# Shaping a nanobody against a bacterial DUF3173 protein

The target was a bacterial DUF3173 domain-containing protein.

Target sequence: MVITKNELMKLGYGKYQSERIIRQAKAIMVSKSYTYYENRRLGLVPVESVEEVLDMKIEVEEDFQNHG

Starting nanobody sequence: EVQLLESGGGEVQPGGSLRLSCAASGFTDDDYILSWYRQAPGKQREWVSTILTSGSTKYAESVKGRFTISRDNAKNTLYLQMSSLRAEDTAVYYCAAIDLSLDSDDLITYWGQGTLVTVKP

Computed backbone of the complex, before any changes:
């Protein structure tokens, strides 16, 4: 499951906070040797990396992937 | 100008303890996260630990239960308390910063010069 800043904003985070959550999630992925996430063009991160940033479980159904 | 300055490295016996410090200066705000990395001779630099803006701490599996990262925001200083040290912990330890306010291609924005930790056999 992947998540973007848009899904975070739908959960109630501001735009600025959502961007920072995504950047911290990328840092977690790089720390785990997924160096692909050093690329700034990626706006997607695994939901698990966001869960690590927030210290909470995010229920991400396929519906988040497809909702506007 | 941002600077990261590590200290506290040295020689220690197996099972011993050391505390590393990283003084951070030159940031215009507090919107950054700090990490420790290390590089052993002949090996690639590897991640050790990160403290997030929430205060949440993350550790490489190889150091969990032995190392503790902490941060004193008033002094703008990062710490790594190392205990139960082993020969394989011998490395140059680097402080690294991720500036969350910058949109840069490189996620890690600043590196310190490193401090050497040697665990004698």
């Amino acid at each position: 499951m992947v998540i973007t800043k848009n899904e975070l904003m739908k959960l109630g985070y501001g735009k600025y906070q959502s961007e920072r959550i995504i950047r911290q999630a990328k840092a977690i992925m790089v720390s785990k040797s997924y160096t692909y996430y050093e690329n700034r063009r990626l706006g997607l991160v695994p939901v698990e990396s966001v869960e690590e940033v927030l210290d909470m479980k995010i229920e991400v159904e396929e519906d988040f992937q497809n909702h506007g | 100008e941002v600077q990261l300055l590590e200290s506290g490295g040295g020689e220690v016996q197996p099972g011993g303890s050391l505390r590393l410090s990283c003084a951070a200066s030159g940031f215009t705000d507090d919107d950054y996260i700090l990490s420790w990395y290390r590089q052993a001779p002949g090996k690639q630099r590897e991640w050790v630990s990160t403290i997030l803006t929430s205060g949440s701490t993350k550790y490489a599996e190889s150091v969990k239960g032995r190392f503790t990262i902490s941060r004193d925001n008033a002094k703008n200083t990062l710490y790594l308390q190392m205990s139960s040290l082993r020969a394989e912990d011998t490395a140059v330890y680097y402080c690294a910063a991720i500036d969350l306010s910058l949109d840069s291609d490189d996620l890690i924005t600043y590196w310190g010069q490193g401090t050497l930790v040697t665990v004698k056999p």

Every structure and change in binding described here came from a computer model judging predicted interfaces, and none was measured.

## The CDR3 loop and the CDR2 edge

Trial 1 made four substitutions in the binder: Lys58 to Leu in CDR2, and Asp103 to Trp, Asp105 to Glu and Leu107 to Ile in CDR3. Lys58 had lain against target Glu52, hydrogen-bonded to its backbone and formed a salt bridge with target Asp55. Both aspartates had paired with target Arg40, while Leu107 had rested on target Lys26, Ala27 and Val30. The combination was predicted to improve binding and became the baseline, the design on which further substitutions were made.

Leu58 now lay against target Ile28 and Glu52, and Trp103 spread over target Tyr16, Glu19, Arg20 and Arg23. The backbone of Glu105 hydrogen-bonded to target Arg23. Ile107 stayed on target Lys26 and Val30 and gained a main-chain hydrogen bond with target Glu38. Exposed salt bridges often contribute little because water competes for the charges, so trading them for nonpolar contact may have helped, although no single substitution could be credited.

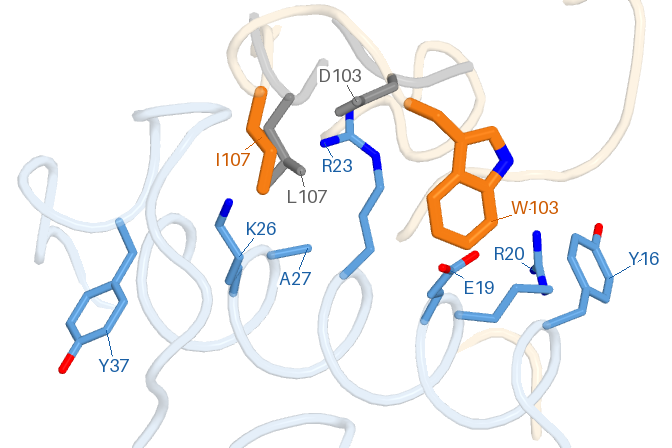
Leu107 to Ile and Asp103 to Trp, with old side chains in gray, new ones in orange, and target residues including Tyr16, Glu19, Arg23 and Lys26 in blue. The close-ups each come from a single predicted structure, whose polar contacts are dashed; some don't hold up in repeat predictions, and the text doesn't count them.

Trial 2 changed Leu52 to Phe and Ser104 to Trp. In the baseline, Leu52 of CDR2 sat against target Ile28, and Ser104 of CDR3 only grazed target Arg40. The pair was disfavored by the calculation and was dropped. The model could not place this variant reliably, leaving no new contacts to inspect. Both replacements were larger, so crowding at either site was a plausible cause.

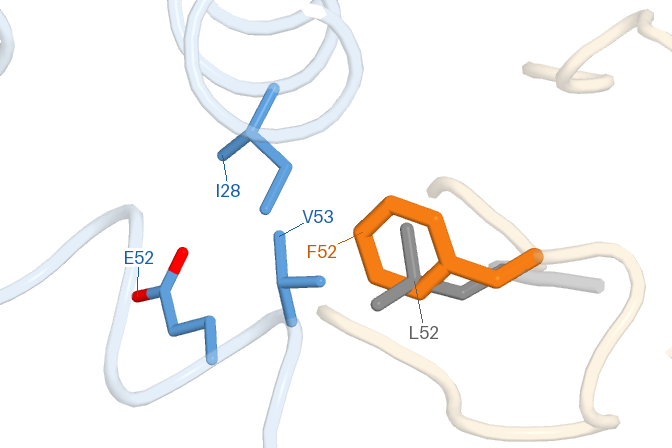
Leu52 to Phe beside target Ile28, Glu52 and Val53.

In trial 3, Leu102 to Glu was combined with Glu105 to Trp. Both old CDR3 residues had hydrogen-bonded to target Arg23 through their backbones. Predicted binding was essentially unchanged, and the baseline stood. Glu102 kept its hydrogen bond, as a main-chain contact can when the side chain changes. Trp105 lost its bond and only skimmed target Arg23 and Arg40, while binder Ile98 picked up target Val30. The large ring apparently found little surface to cover.

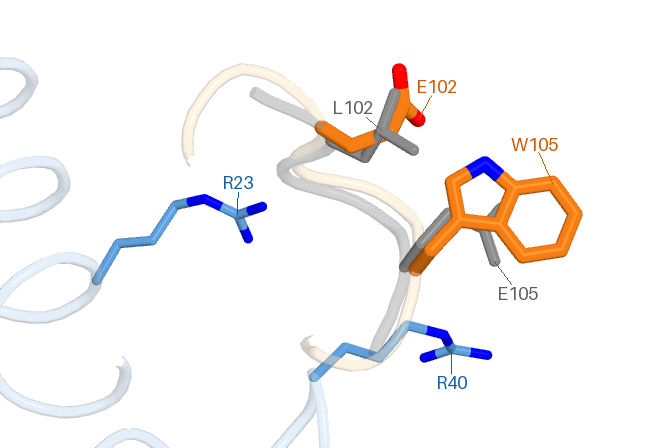
Glu105 to Trp and Leu102 to Glu near target Arg23 and Arg40.

Trial 4 paired Leu52 to Phe with Ile107 to Val. Leu52 had touched target Ile28, and Ile107 had met target Lys26 and Val30 while bonding backbone to backbone with target Glu38. This variant was far inferior by the score and was discarded, with no dependable binding geometry. Valine is one carbon shorter than isoleucine and may have covered the target helix less well. However, Phe52 was also present in trial 2 and remained a suspect in both.

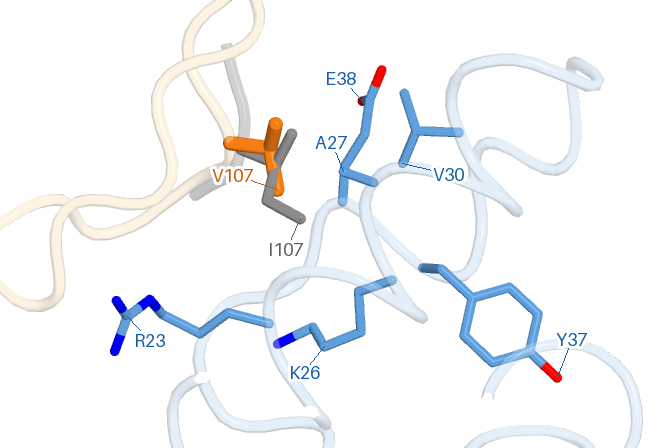
Ile107 to Val among target Lys26, Ala27, Val30, Tyr37 and Glu38.

## The helix face around target Ala27

Trial 5 made one CDR3 substitution, Ile98 to Ala. The isoleucine had covered target Ala27 and Ser31, a helical turn apart. Shortening it was predicted to impair binding, so Ile98 stayed. The variant's position on the target was uncertain, but the effect could be assigned to this one site. Small residues such as alanine and serine leave a low patch on a helix, and the binder probably needed a longer nonpolar side chain to reach it.

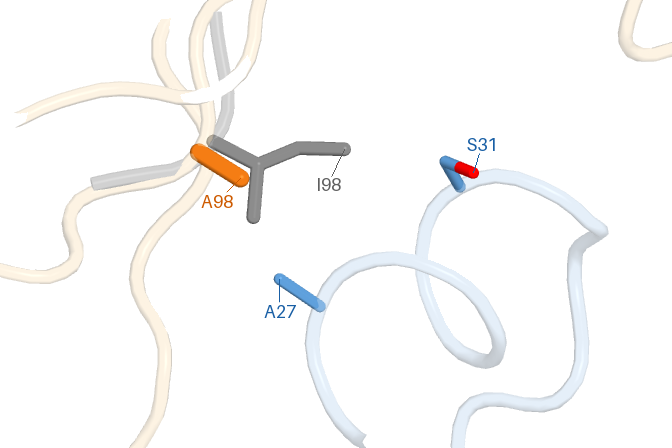
Ile98 to Ala opposite target Ala27 and Ser31.

Trial 6 introduced Ser35 to Asp in CDR1 and Leu100 to Asp in CDR3. Ser35 had scarcely reached target Ser31. Leu100 had nestled against target Arg23, Gln24 and Ala27, with its backbone hydrogen-bonded to that arginine. The change was computed to be strongly unfavorable and was not kept. No trustworthy complex emerged. An acid near an arginine can look attractive, but burying a carboxylate means stripping away its water, and either aspartate may have paid that cost without finding a partner.

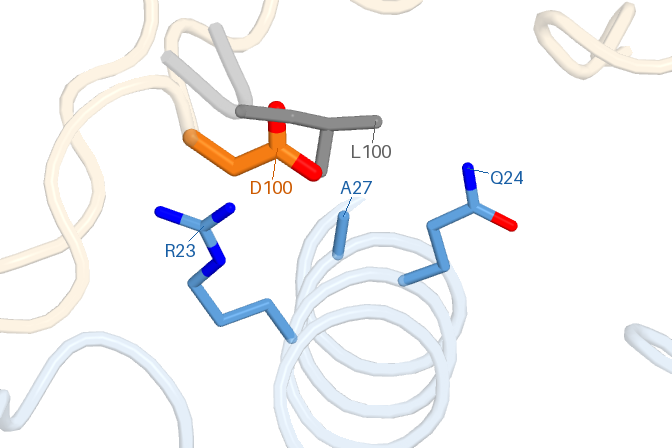
Leu100 to Asp beside target Arg23, Gln24 and Ala27.

Trial 7 spanned all three loops, with Ile33 to Asp, Leu52 to Ile, Leu102 to Lys and Ser104 to Gln. Ile33 of CDR1 had rested on target Ala27 and Ile28, sharing the latter with Leu52. The Leu102 backbone had bonded to target Arg23, and Ser104 had brushed target Arg40. The calculation strongly disfavored the set, leaving the baseline in place and the variant's contacts unresolved. Asp33 would have put a charge against a nonpolar patch, and Lys102 might have been repelled by the target's arginines, but the four effects could not be separated.

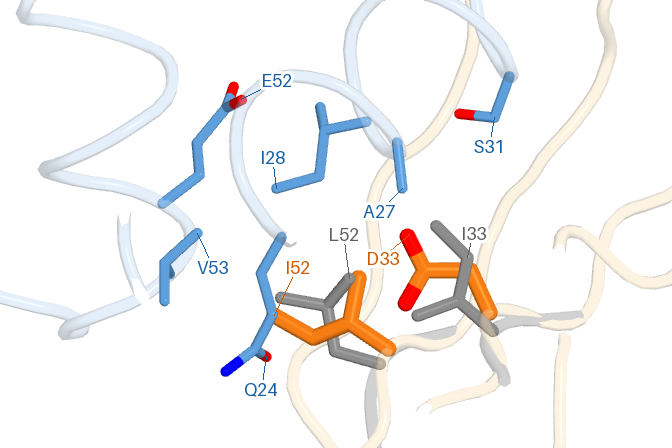
Leu52 to Ile and Ile33 to Asp, with the variant laid onto the earlier design's pose, near target Ala27, Ile28 and Val53.

Trial 8 brought in two aromatic rings through Ile98 to Phe and Leu102 to Tyr. Ile98 had contacted target Ala27 and Ser31, and Leu102 had offered its backbone to target Arg23. The result was inferior by the score and was set aside. Its bound arrangement could not be established. Read alongside trial 5, it suggested that position 98 had a preferred size, with alanine too small and phenylalanine perhaps too large, though Tyr102 could also have contributed.

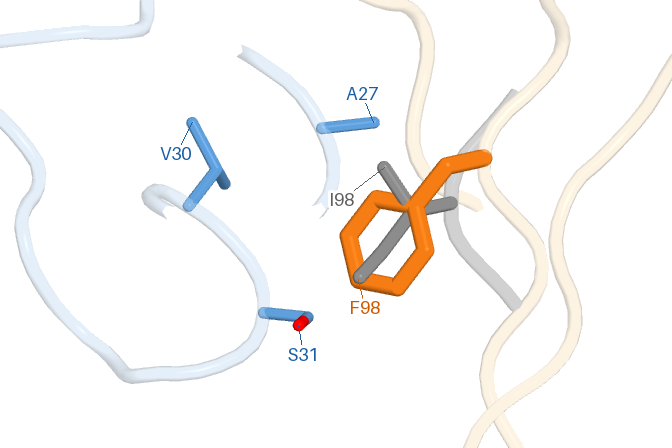
Ile98 to Phe facing target Ala27, Val30 and Ser31.

Trial 9 altered CDR1 with Ile33 to Leu and Ser35 to Tyr. Ile33 had lain on target Ala27 and Ile28, whereas Ser35 had made only marginal contact with target Ser31. The pair was favored by the calculation, and both substitutions entered the baseline.

Leu33 kept the same partners, and Tyr35 settled against target Ser31. Binder Tyr37 and Ile98 gave up their contacts with that serine, with Ile98 gaining target Val30, and the backbone of binder Asp99 formed a hydrogen bond to target Arg23. The tyrosine probably filled a gap that serine had left, while leucine preserved the nonpolar character of position 33. Neither was tested alone.

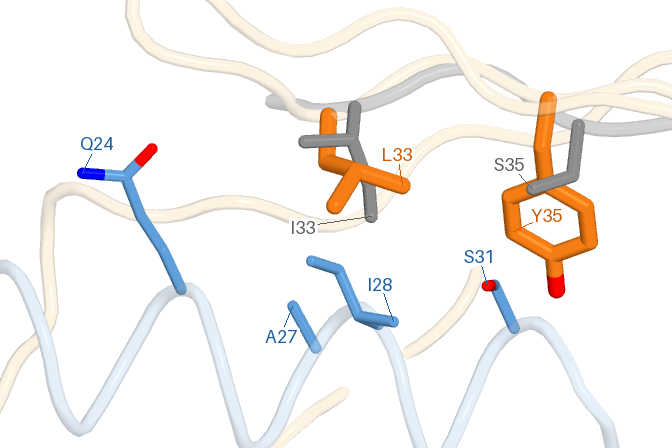
Ile33 to Leu and Ser35 to Tyr along target Gln24, Ala27, Ile28 and Ser31.

Trial 10 combined Thr53 to Asn and Ser56 to Gly in CDR2 with Ile98 to Phe and Ser101 to Gln in CDR3. Ile98 had been seated on target Ala27 and Val30. Thr53, Ser56 and Ser101 had made only glancing contact with target Gln24, Asp55 and Arg20, respectively. Together the substitutions were predicted to impair binding severely, and none was retained. The model gave no reliable placement. Phe98 was a reasonable suspect, since it replaced the only well-packed residue of the four and had also appeared in trial 8.

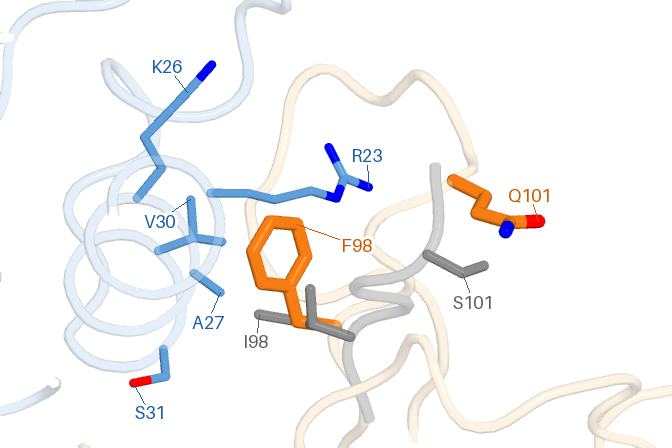
Ile98 to Phe and Ser101 to Gln, with the variant superimposed on the earlier design's pose, near target Arg23, Ala27 and Val30.

## Around target Arg20 and Arg23

Trial 11 made the CDR3 substitutions Ser101 to Asp and Glu105 to Asp. Ser101 had lightly touched target Arg20, and the Glu105 backbone had bonded to target Arg23. The pair was computed to be unfavorable, and the baseline held.

The Asp101 backbone now bonded to target Arg23, but positions 102 and 105 of the binder lost their bonds to it. Leu102 instead leaned on target Glu19, Arg20 and Arg23, and binder Trp103 parted from target Glu19. The loop seemed to have rearranged into a poorer fit. The lost bond at position 105 was unlikely to be the whole explanation, since trial 3 had lost it with no net penalty.

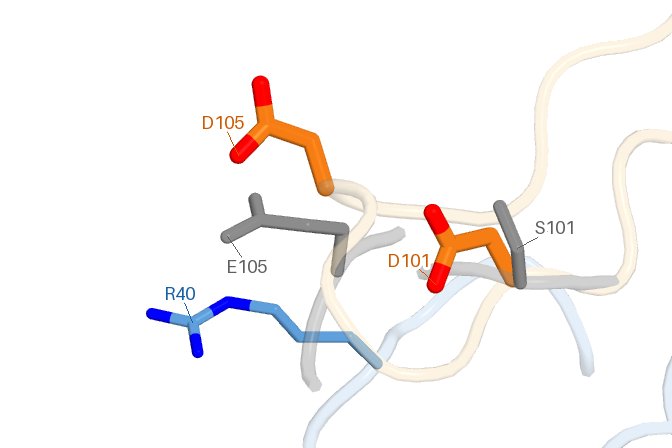
Glu105 to Asp and Ser101 to Asp, shown with target Arg40.

Trial 12 changed Leu100 to Phe and Leu102 to Val. Leu100 had pressed against target Gln24 and bonded through its backbone to target Arg20 and Arg23, and the Leu102 backbone had also engaged the latter. The variant was strongly disfavored by the calculation and was abandoned, its bound structure uncertain. A bulky ring at 100 or a beta-branched residue at 102 may have distorted the stretch of main chain that met the arginines.

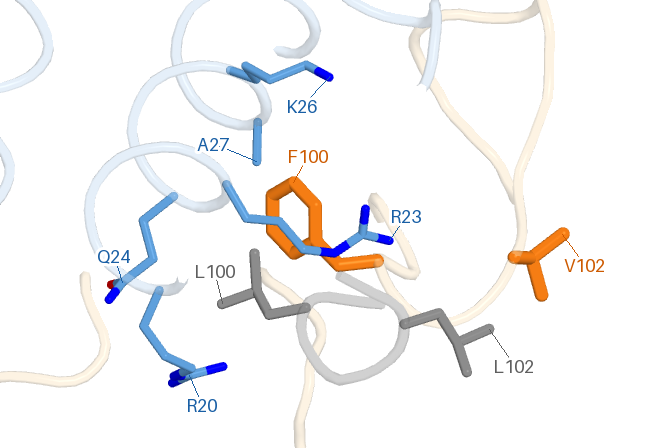
Leu100 to Phe and Leu102 to Val, with the variant laid onto the earlier design's pose, beside target Arg20, Arg23 and Gln24.

## The CDR1 and CDR2 margins

Trial 13 tested Asp29 to Ile, at a CDR1 position with no consistent target contact. The variant was about level by the score and was not adopted. Ile29 likewise found no lasting partner, so its nonpolar surface presumably went unused. Binder Asp31 lost its salt bridge to target Arg20, hinting that this pairing was not a major support.

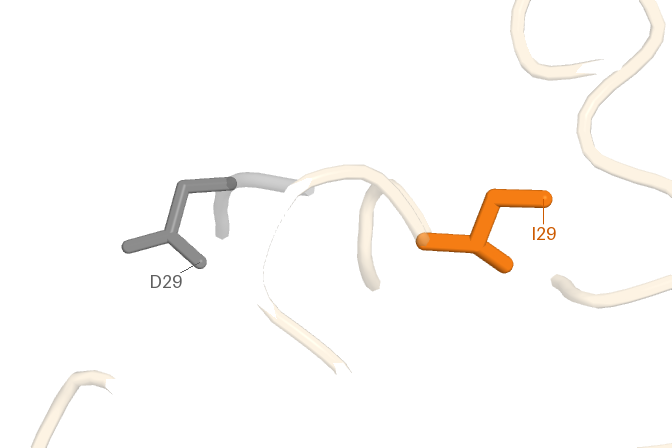
Asp29 to Ile, with the old binder laid onto the new pose and no target residue close enough to draw.

Trial 14 changed Thr53 to Pro and Ser56 to Arg. These CDR2 residues had only just reached target Gln24 and Asp55, respectively. The pair was computed to be favorable and was carried into the baseline. Pro53 remained at the fringe of target Gln24, but Arg56 lay along target Asp55, formed a salt bridge with it and hydrogen-bonded to the backbone of target Glu52.

Binder Lys58 had made the same polar contacts before trial 1, so the design had now recovered them while keeping Leu58 on target Ile28. The long, positive arginine was the likelier source of the gain, although proline may have helped by stiffening the loop.

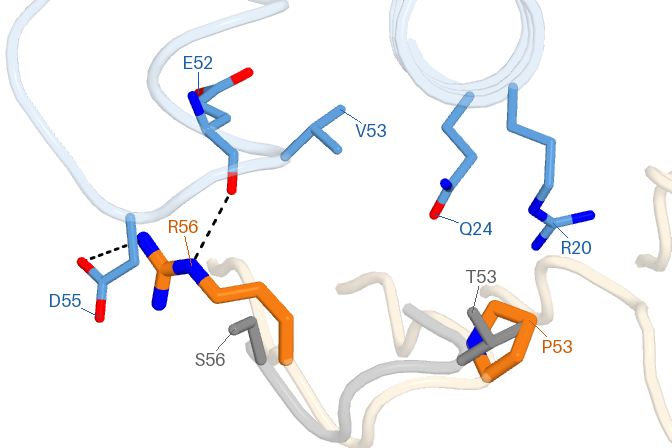
Ser56 to Arg and Thr53 to Pro near target Gln24, Glu52, Val53 and Asp55.

## CDR3 along the target helix

Trial 15 joined Ile98 to Tyr with Ser104 to Asp. Ile98 had fitted against target Ala27 and Val30, and Ser104 had hovered at the edge of target Arg40. The variant was far inferior by the score, so neither substitution was kept.

Tyr98 touched target Ala27 but not Val30, and Asp104 formed no salt bridge with target Arg40. Binder Tyr37 regained target Ser31, but Leu33 lost target Ile28 and Glu105 lost its bond to target Arg23. The ring may have wedged the surfaces out of register. That reading fitted both Phe98 variants, although no aromatic residue was tried here alone.

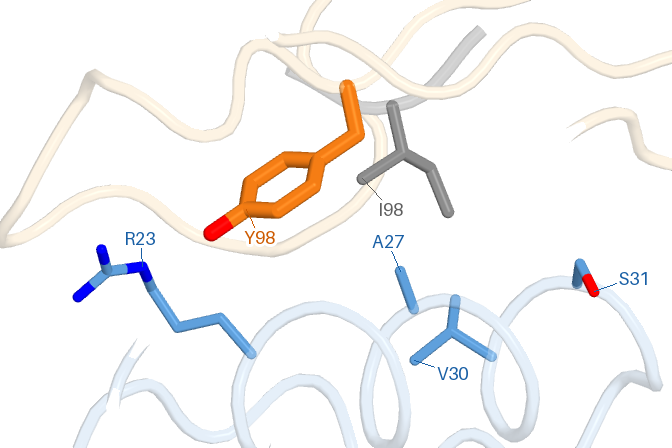
Ile98 to Tyr opposite target Arg23, Ala27, Val30 and Ser31.

Trial 16 made the single substitution Trp103 to Ile. Despite its broad contact in trial 1, the tryptophan by now rested only on target Glu19. The change was predicted to improve binding and joined the baseline. Ile103 contacted both Glu19 and Arg23 of the target, and the backbone of binder Leu100 regained a bond to target Arg20, though binder Leu52 lost target Ile28. The compact side chain probably fitted better against the hydrocarbon stems of the two charged residues.

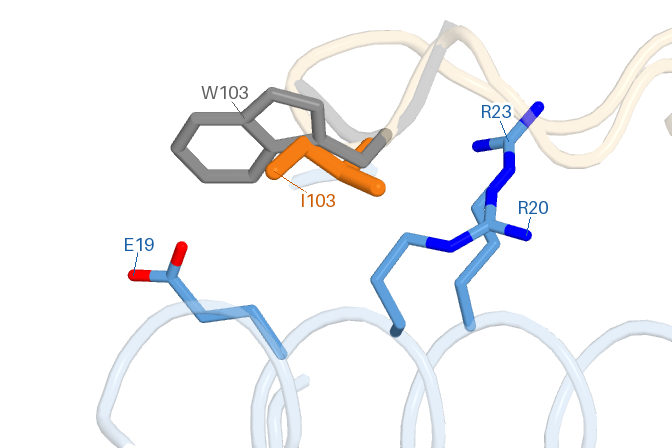
Trp103 to Ile beside target Glu19, Arg20 and Arg23.

## The whole interface

The design from trial 16 was the best overall. It was far superior to the start by the score, and its interface was predicted with confidence. It carried Ile33 to Leu, Ser35 to Tyr, Thr53 to Pro, Ser56 to Arg, Lys58 to Leu, Asp103 to Ile, Asp105 to Glu and Leu107 to Ile.

Final nanobody sequence: EVQLLESGGGEVQPGGSLRLSCAASGFTDDDYLLYWYRQAPGKQREWVSTILPSGRTLYAESVKGRFTISRDNAKNTLYLQMSSLRAEDTAVYYCAAIDLSLISEDIITYWGQGTLVTVKP

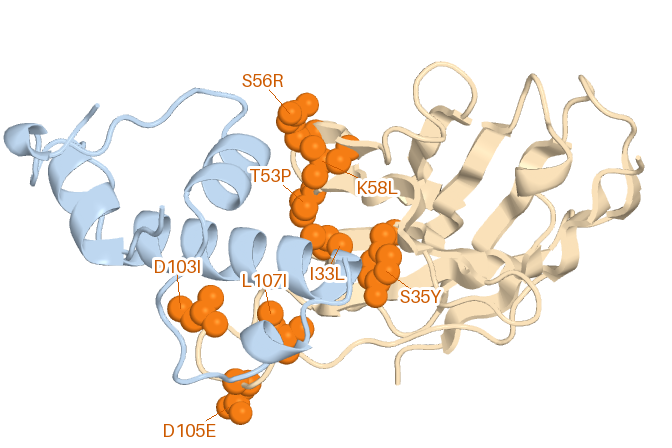
The whole final complex, with the target in pale blue, the binder in pale orange and the side chains that differ from the start as orange spheres.

The predictions favored a binder that covered the target helix from Gln24 to Val30 with medium-sized aliphatic side chains, supplied by Leu33, Leu58, Ile98, Leu100 and Ile107. Binder Tyr35 and framework Trp47 added aromatic surface at target Ser31. Toward one end, target Arg20 and Arg23 were met largely by the CDR3 backbone, with isoleucine preferred to tryptophan at binder position 103. At the acidic edge, the favored design used a long, positive side chain, Arg56, to reach target Asp55 and the backbone of target Glu52.

The calculation disfavored shrinking binder Ile98 to alanine. On the less direct evidence of combined substitutions, it also argued against aromatic rings at binder positions 52, 98 and 100, and against aspartate at 33, 35 and 100. Adding nonpolar bulk where it found little to touch, as at 29 and 105, brought no predicted gain.